# A helical minibinder against a Bacillus GatB/YqeY protein

The starting design is a 91-residue minibinder that meets its target, a GatB/YqeY domain-containing protein from Bacillus, mainly with its first, second and fifth helices.

Target sequence: MNKLIDQIKKDRITAMKSGDKEKLSTLRLLISKLEKEKVTNKLTDISELSDEQAERVVVKSIRELDKEIEAYKNVNRDTASQEVEKELLSTYLPKPLTIDELKAVVREIATKTAESGKNIGLAMKQLKSAIGSRADMGTASKMLKEELNKQGEQ

Starting design: MSEDVARLLDEIAENPEYFDAFDRLFDYFEENGYEDLLADPRLRDEAGDRARRFARENGADRGRVFFLLRILELAVFALREREREERRRRQ

Co-folded model of the target and the binder:
């Protein structure tokens, strides 16, 4: 499979074959969001979206499902269908960084930042580029700030 | 879903030109709110009119588009039949 978009499109046909209406509904909504991303990026077809662009749409979709799940739990509504949707969408994302892998990325960036004039804005841009969808940027940025403080005190 | 429809969907998935056209046709119907036209055989002329517009606007071969439309209609009908069957089992 060369592109994430192609896998998503193929999975829709697979869902038709298996009669899996919930998977088809989930993929219909995802494709609708990809069409909006296409327009935002001034493209003519969703197949032109890069894997990175498509992954961002998937991450956003999962975040929206998490908000819905939280809201449903607060009023004691069943969340099983949202959990299944989230599980399906998660299959389109790369493997998350382990904590040790994330620590290594953060340390490398902090060291480079300390050696090159301590531009925190550039360091955050490098961190975002390095982790992509594989780690939470909020968590990673906190770790980077802590590491930069440690290196500055020493 | 019938074995004939499943086999046709497999053939579509294996042929890049048909796969791309099928996927775009389905998106076109969903994005424009035309999906109910796919589920009712009495609305075939209306669905055909929308598919003809799709073919013209996208420079697509009309024969291919109509072939794919018929397969899409069969698939949507089969999905709705399965949904009704599953609802009955839950009751």
């Amino acid at each position: 499979m060369n592109k994430l978009i192609d896998q998503i499109k193929k999975d829709r046909i697979t869902a038709m074959k298996s009669g899996d209406k919930e998977k088809l509904s989930t993929l219909r909504l995802l494709i609708s969001k990809l069409e909006k991303e296409k327009v935002t990026n001034k493209l003519t077809d969703i197949s032109e979206l890069s894997d990175e662009q498509a992954e961002r749409v998937v991450v956003k979709s999962i975040r929206e499902l998490d908000k819905e799940i939280e809201a449903y739990k607060n009023v004691n509504r069943d969340t099983a269908s949202q959990e299944v949707e989230k599980e399906l969408l998660s299959t389109y994302l790369p493997k998350p960084l382990t904590i040790d892998e994330l620590k290594a990325v953060v340390r490398e960036i902090a060291t480079k930042t300390a050696e090159s004039g301590k531009n925190i804005g550039l360091a955050m841009k490098q961190l975002k580029s390095a982790i992509g969808s594989r780690a939470d940027m909020g968590t990673a940025s906190k770790m980077l700030k802590e590491e930069l403080n440690k290196q500055g005190e020493q | 879903m019938s074995e004939d429809v499943a086999r046709l969907l497999d053939e579509i998935a294996e042929n890049p030109e048909y796969f791309d056209a099928f996927d775009r046709l389905f998106d076109y119907f969903e994005e424009n709110g035309y999906e109910d036209l796919l589920a009712d055989p009495r609305l075939r002329d209306e669905a055909g009119d929308r598919a003809r517009r799709f073919a013209r606007e996208n420079g697509a071969d009309r024969g291919r588009v109509f072939f794919l439309l018929r397969i899409l209609e069969l698939a949507v009908f089969a999905l709705r039949e399965r949904e009704r069957e599953e609802r009955r089992r839950r009751q």

The binder's nonpolar side chains gather around target Ile13, Met16 and Leu24, and its acidic ones pair with target Lys9, Arg12, Lys17 and Arg28. All structures and binding outcomes here are predicted by modeling, not measured. Each step alters the template, the best design so far, and is compared with it.

## The second helix and its surroundings

What does Asp23→Ser do in the binder's second helix?

Prediction: It ranks far worse. Asp23 forms salt bridges with target Lys9 and Arg12, whereas the serine variant has no reliable bound pose. A short, neutral side chain probably cannot replace that charge pairing.

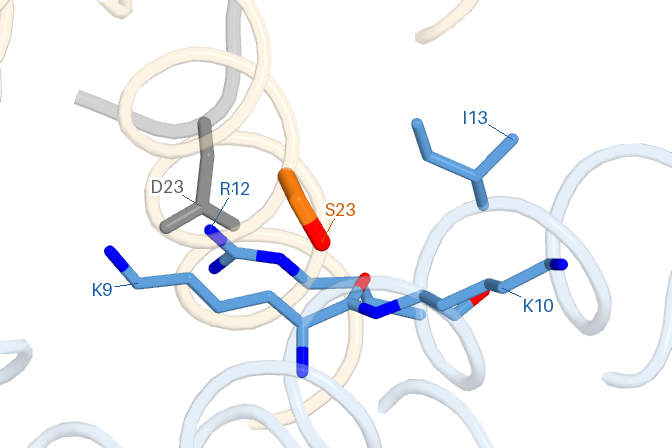
Asp23→Ser laid on the template's pose near target Lys9 and Arg12, with the old side chain gray, the new one orange and target residues blue. These views use one predicted model apiece and draw its polar contacts as dashes; the description keeps to bonds found in a majority of the models.

How does the binder fare with Ala6→Val/Asp27→Arg?

Prediction: The loss is large, and the model cannot place the binder confidently. Ala6, in the first helix, only grazes target Lys17. Asp27 pairs with target Arg12, which an arginine might repel, but the two changes cannot be judged separately.

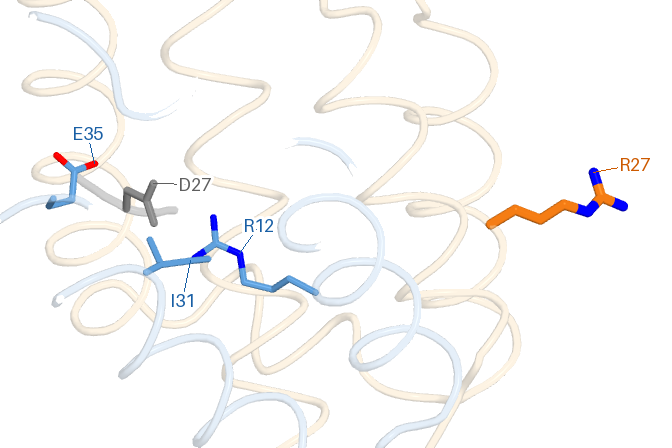
Asp27→Arg overlaid near target Arg12, Ile31 and Glu35.

What follows from Phe26→Trp?

Prediction: It outperforms the template in silico and is carried forward. Both rings rest against target Arg12, Met16 and Leu24, and the broader indole may fill this surface better. Binder Ala75 gains contact with target Met16, while binder Phe22 loses it and binder Ala13 eases away from target Ile13.

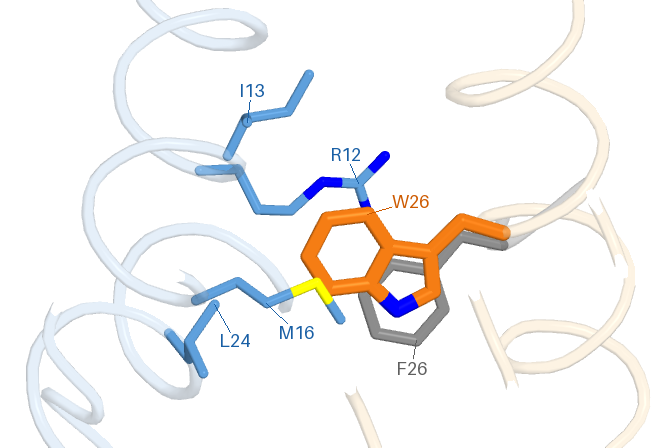
Phe26→Trp among target Arg12, Ile13, Met16 and Leu24.

What about Phe22→Val, one turn along the helix?

Prediction: It underperforms badly, leaving the binding mode uncertain. Phe22 lies against target Ile13, and valine may be too short to cover that nonpolar side chain.

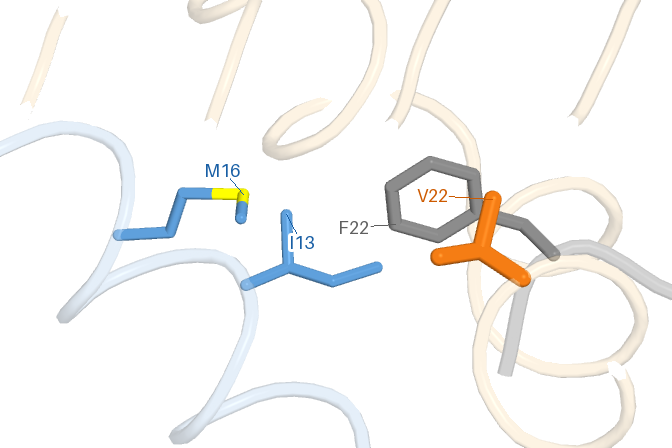
Phe22→Val overlaid near target Ile13 and Met16.

What is the effect of Asp23→Ser/Arg24→Lys?

Prediction: It is strongly negative, and no dependable pose emerges. In the template, Asp23 pairs with target Lys9 and Arg12, and Arg24 with target Asp45. Lysine keeps the positive charge, but since the serine alone already brought a large loss, little can be learned about it here.

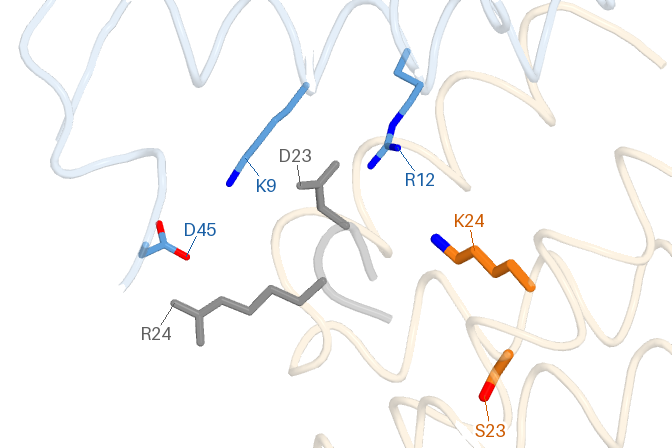
Asp23→Ser/Arg24→Lys overlaid near target Lys9, Arg12 and Asp45.

How does Arg24→Tyr compare?

Prediction: It ranks much worse, with no trustworthy model of the complex. Tyrosine cannot make the salt bridge to Asp45 in a target loop, which suggests that a positive charge is useful here.

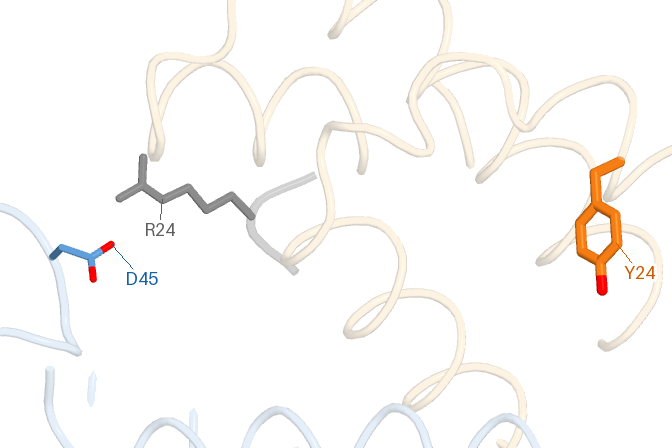
Arg24→Tyr overlaid near target Asp45.

Where does Phe22→Tyr leave the design?

Prediction: It is expected to diminish binding sharply, and the pose becomes uncertain. The ring that meets target Ile13 now carries a hydroxyl, which may be costly to bury. Together with the valine result, this points to a need for both bulk and nonpolar character.

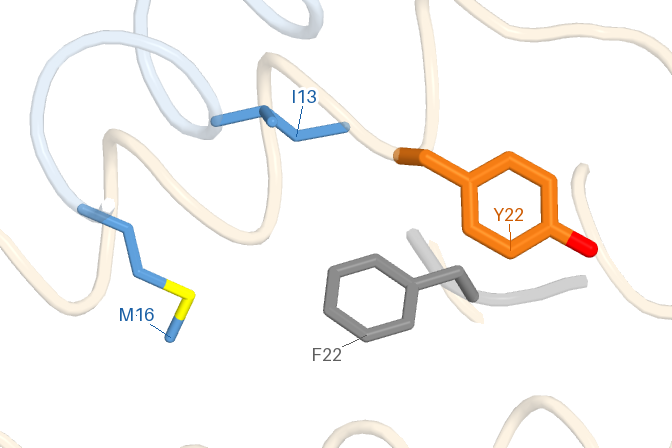
Phe22→Tyr overlaid near target Ile13 and Met16.

What happens with Trp26→Tyr?

Prediction: A large loss follows, with no settled placement against target Arg12, Met16 and Leu24, where tryptophan sits. Phenylalanine also holds this site, so the hydroxyl is a likelier cause than the smaller ring.

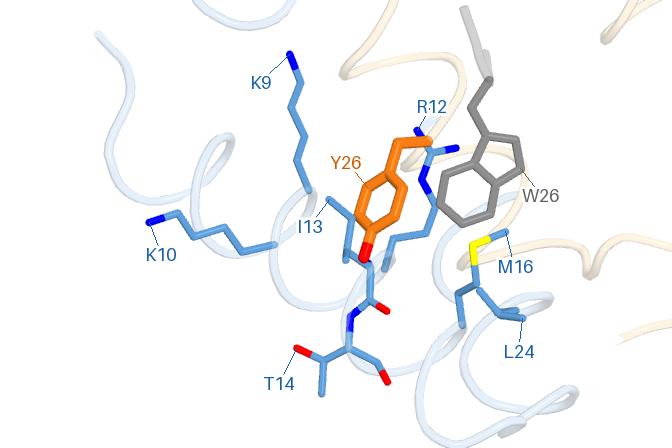
Trp26→Tyr overlaid near target Arg12, Ile13, Met16 and Leu24.

## Around target Lys9, Lys10 and Ile13

What does Ala13→Ile do in the binder's first helix?

Prediction: It ranks better and becomes the template. Alanine only brushes target Lys10 and Ile13, while isoleucine packs against both, plausibly closing a gap with its branched hydrocarbon chain. Binder Ala6 also comes to rest on target Lys17.

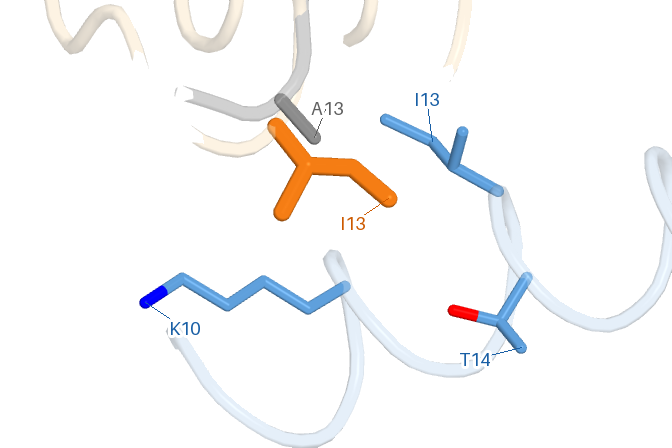
Binder Ala13→Ile beside target Lys10, Ile13 and Thr14.

And Ile13→Phe at the same binder position?

Prediction: The effect is heavily negative, and the model finds no convincing pose. A rigid ring may be too bulky for the space that isoleucine occupies against target Lys10 and Ile13.

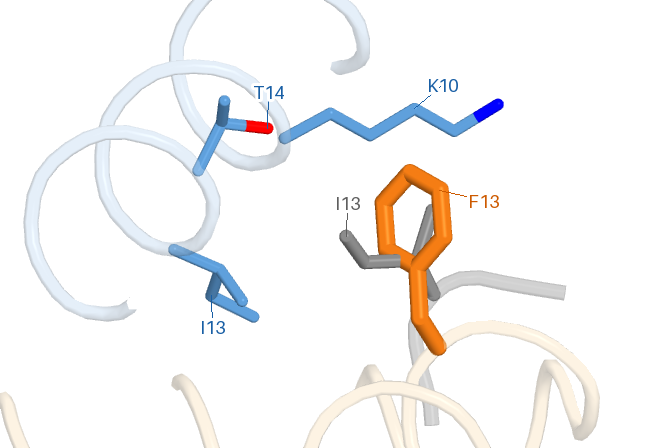
Binder Ile13→Phe beside target Lys10, Ile13 and Thr14.

How does Met1→Glu/Phe19→Asp turn out?

Prediction: It underperforms by a wide margin and cannot be placed reliably. Met1, at the binder's tip, touches target Met16 and Lys17, and Phe19, in the second helix, covers target Lys9, Lys10 and Ile13. Both changes put charge where there was nonpolar packing, so either or both could be responsible.

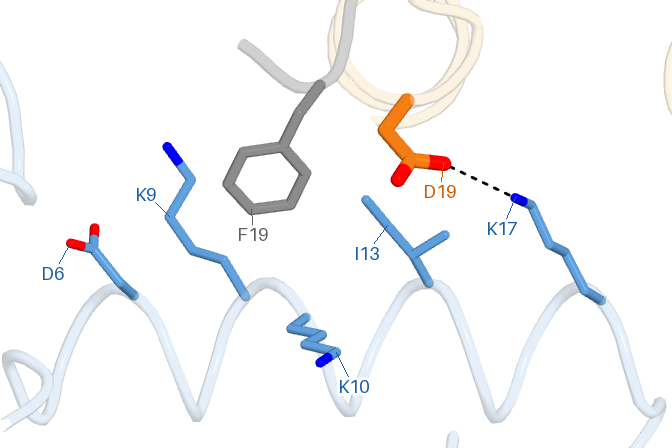
Phe19→Asp near target Asp6, Lys9, Lys10 and Ile13.

What comes of Asp23→Gln?

Prediction: It ranks far below the template, and its pose is in doubt. Glutamine can form hydrogen bonds but not aspartate's salt bridges to target Lys9 and Arg12. With serine faring similarly, the negative charge looks like the important feature.

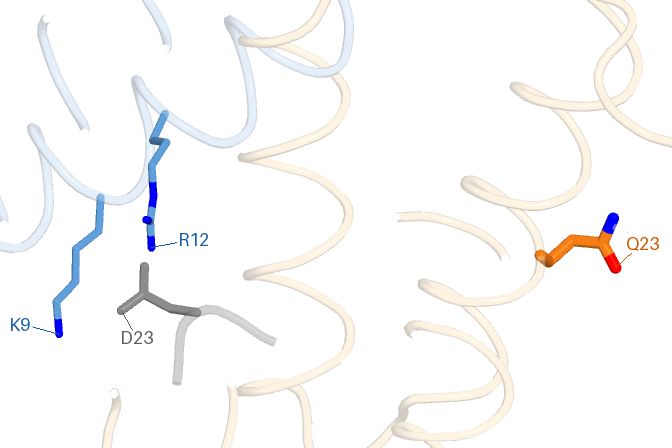
Asp23→Gln overlaid near target Lys9 and Arg12.

How does the binder respond to Ile13→Tyr?

Prediction: It suffers a large predicted loss, and no clear pose replaces isoleucine's fit against target Lys10 and Ile13. Both aromatic residues tried here do poorly, which suggests a limit on size or shape.

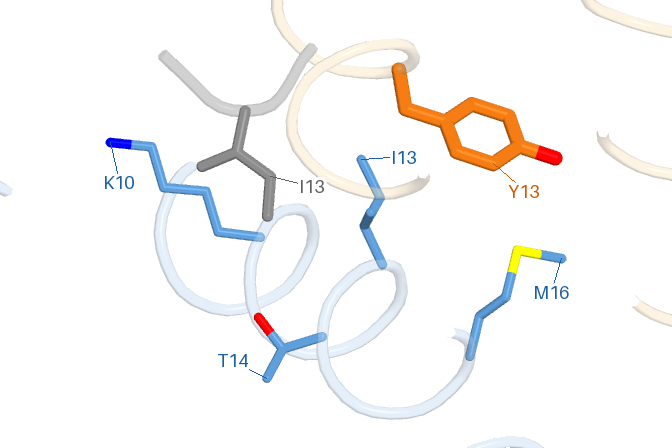
Binder Ile13→Tyr overlaid near target Lys10, Ile13 and Thr14.

What does Phe19→Leu bring?

Prediction: It is predicted to boost binding and is kept. Leucine still lies along target Lys9 and Lys10, whose hydrocarbon stems suit a nonpolar partner, but gives up target Ile13. The salt bridge to target Lys9 passes from binder Asp23 to Asp20, which also nears the like-charged target Asp6. These mixed shifts do not clearly explain the gain.

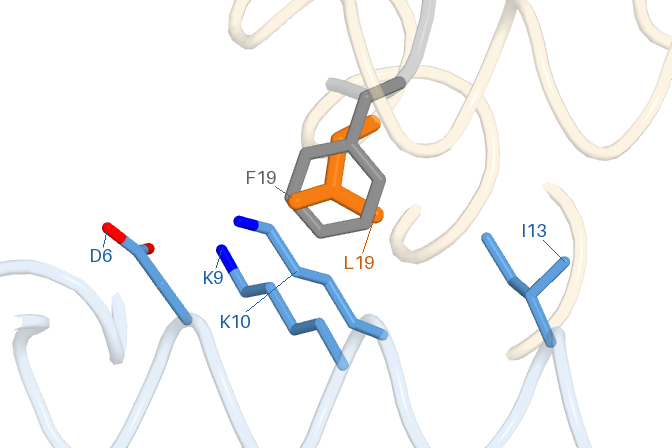
Phe19→Leu beside target Asp6, Lys9, Lys10 and Ile13.

## The fifth helix and the target's Arg28–Glu35 stretch

What is the result of Asp27→Thr/Arg62→Leu?

Prediction: The pair outperforms the template in silico, and both changes are retained. By now Asp27 has no salt bridge and sits near the like-charged target Glu35. Threonine removes that repulsion, hydrogen-bonds to target Arg12 and packs against target Ile31 and Glu35. Elsewhere, binder Glu31 moves clear of target Glu35, binder Arg24 packs against target Asp45, and binder Glu30 loses a salt bridge to target Arg28.

Position 62, in the fifth helix, makes no lasting target contact with either side chain. Threonine is thus the likelier source of the gain, though it is never tested alone.

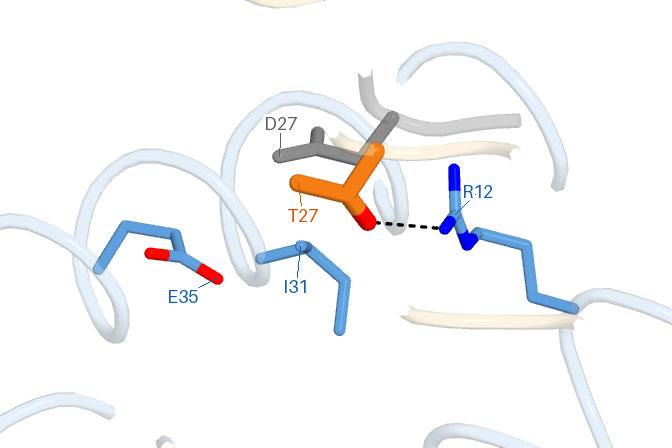
Asp27→Thr beside target Arg12, Ile31 and Glu35.

How does Val76→Ser play out in the fifth helix?

Prediction: It ranks about level, so the template keeps valine. Each side chain only skims target Met16, which may be why polarity matters little here.

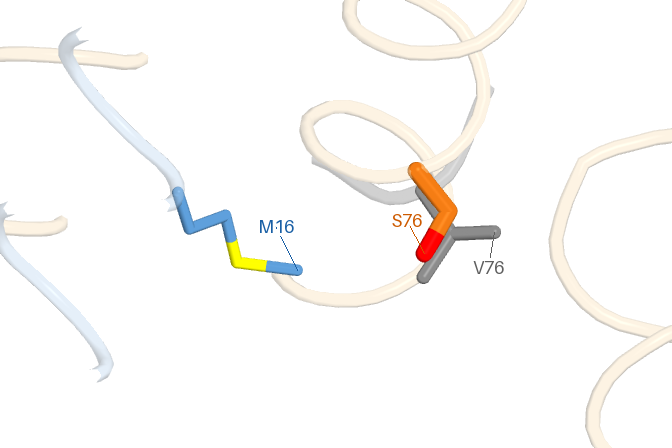
Val76→Ser near target Met16.

What does Glu30→Arg do in the second helix?

Prediction: It is predicted to diminish binding greatly. Glu30 pairs with target Arg12 and lies against target Arg28. Arginine keeps the packing but loses the salt bridge and puts like charges together, the probable cause of the loss. Binder Thr27 also parts from target Ile31 and Glu35, binder Leu9 leaves target Met16, and binder Asp20 approaches the like-charged target Asp45.

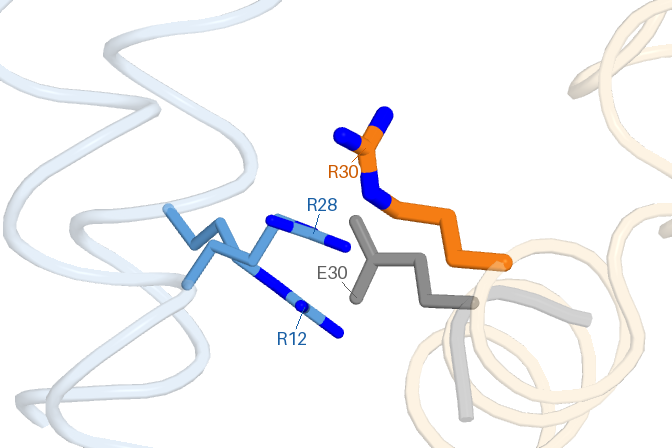
Glu30→Arg beside target Arg12 and Arg28.

## What the target wants from a binder

The best design carries Ala13→Ile/Phe19→Leu/Phe26→Trp/Asp27→Thr/Arg62→Leu. It ranks far better than the start, with a confidently predicted interface.

Final design: MSEDVARLLDEIIENPEYLDAFDRLWTYFEENGYEDLLADPRLRDEAGDRARRFARENGADLGRVFFLLRILELAVFALREREREERRRRQ

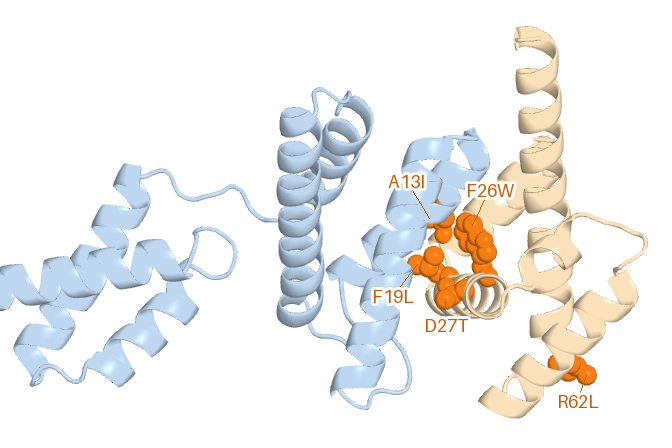
The final complex, with the target pale blue, the binder pale orange and side chains that differ from the start as orange spheres.

The predictions favor closely fitted nonpolar side chains over target Ile13, Met16, Leu24 and the neighboring lysine stems. On the binder, that means tryptophan at 26, phenylalanine at 22, isoleucine at 13 and leucine at 19. Binder Met1, Leu9, Ala75 and Leu79 complete the modeled cover of target Met16.

Around this patch, they favor complementary charge: binder Asp23 and Glu30 facing target Arg12, and binder Arg24 facing target Asp45. Neutral threonine appears to suit binder position 27, between target Arg12 and Glu35, though that evidence comes from a paired change.

The predictions argue against aromatic rings at binder position 13, valine at 22, tyrosine at 22, 24 or 26, neutral replacements for Asp23, and a positive charge at 30.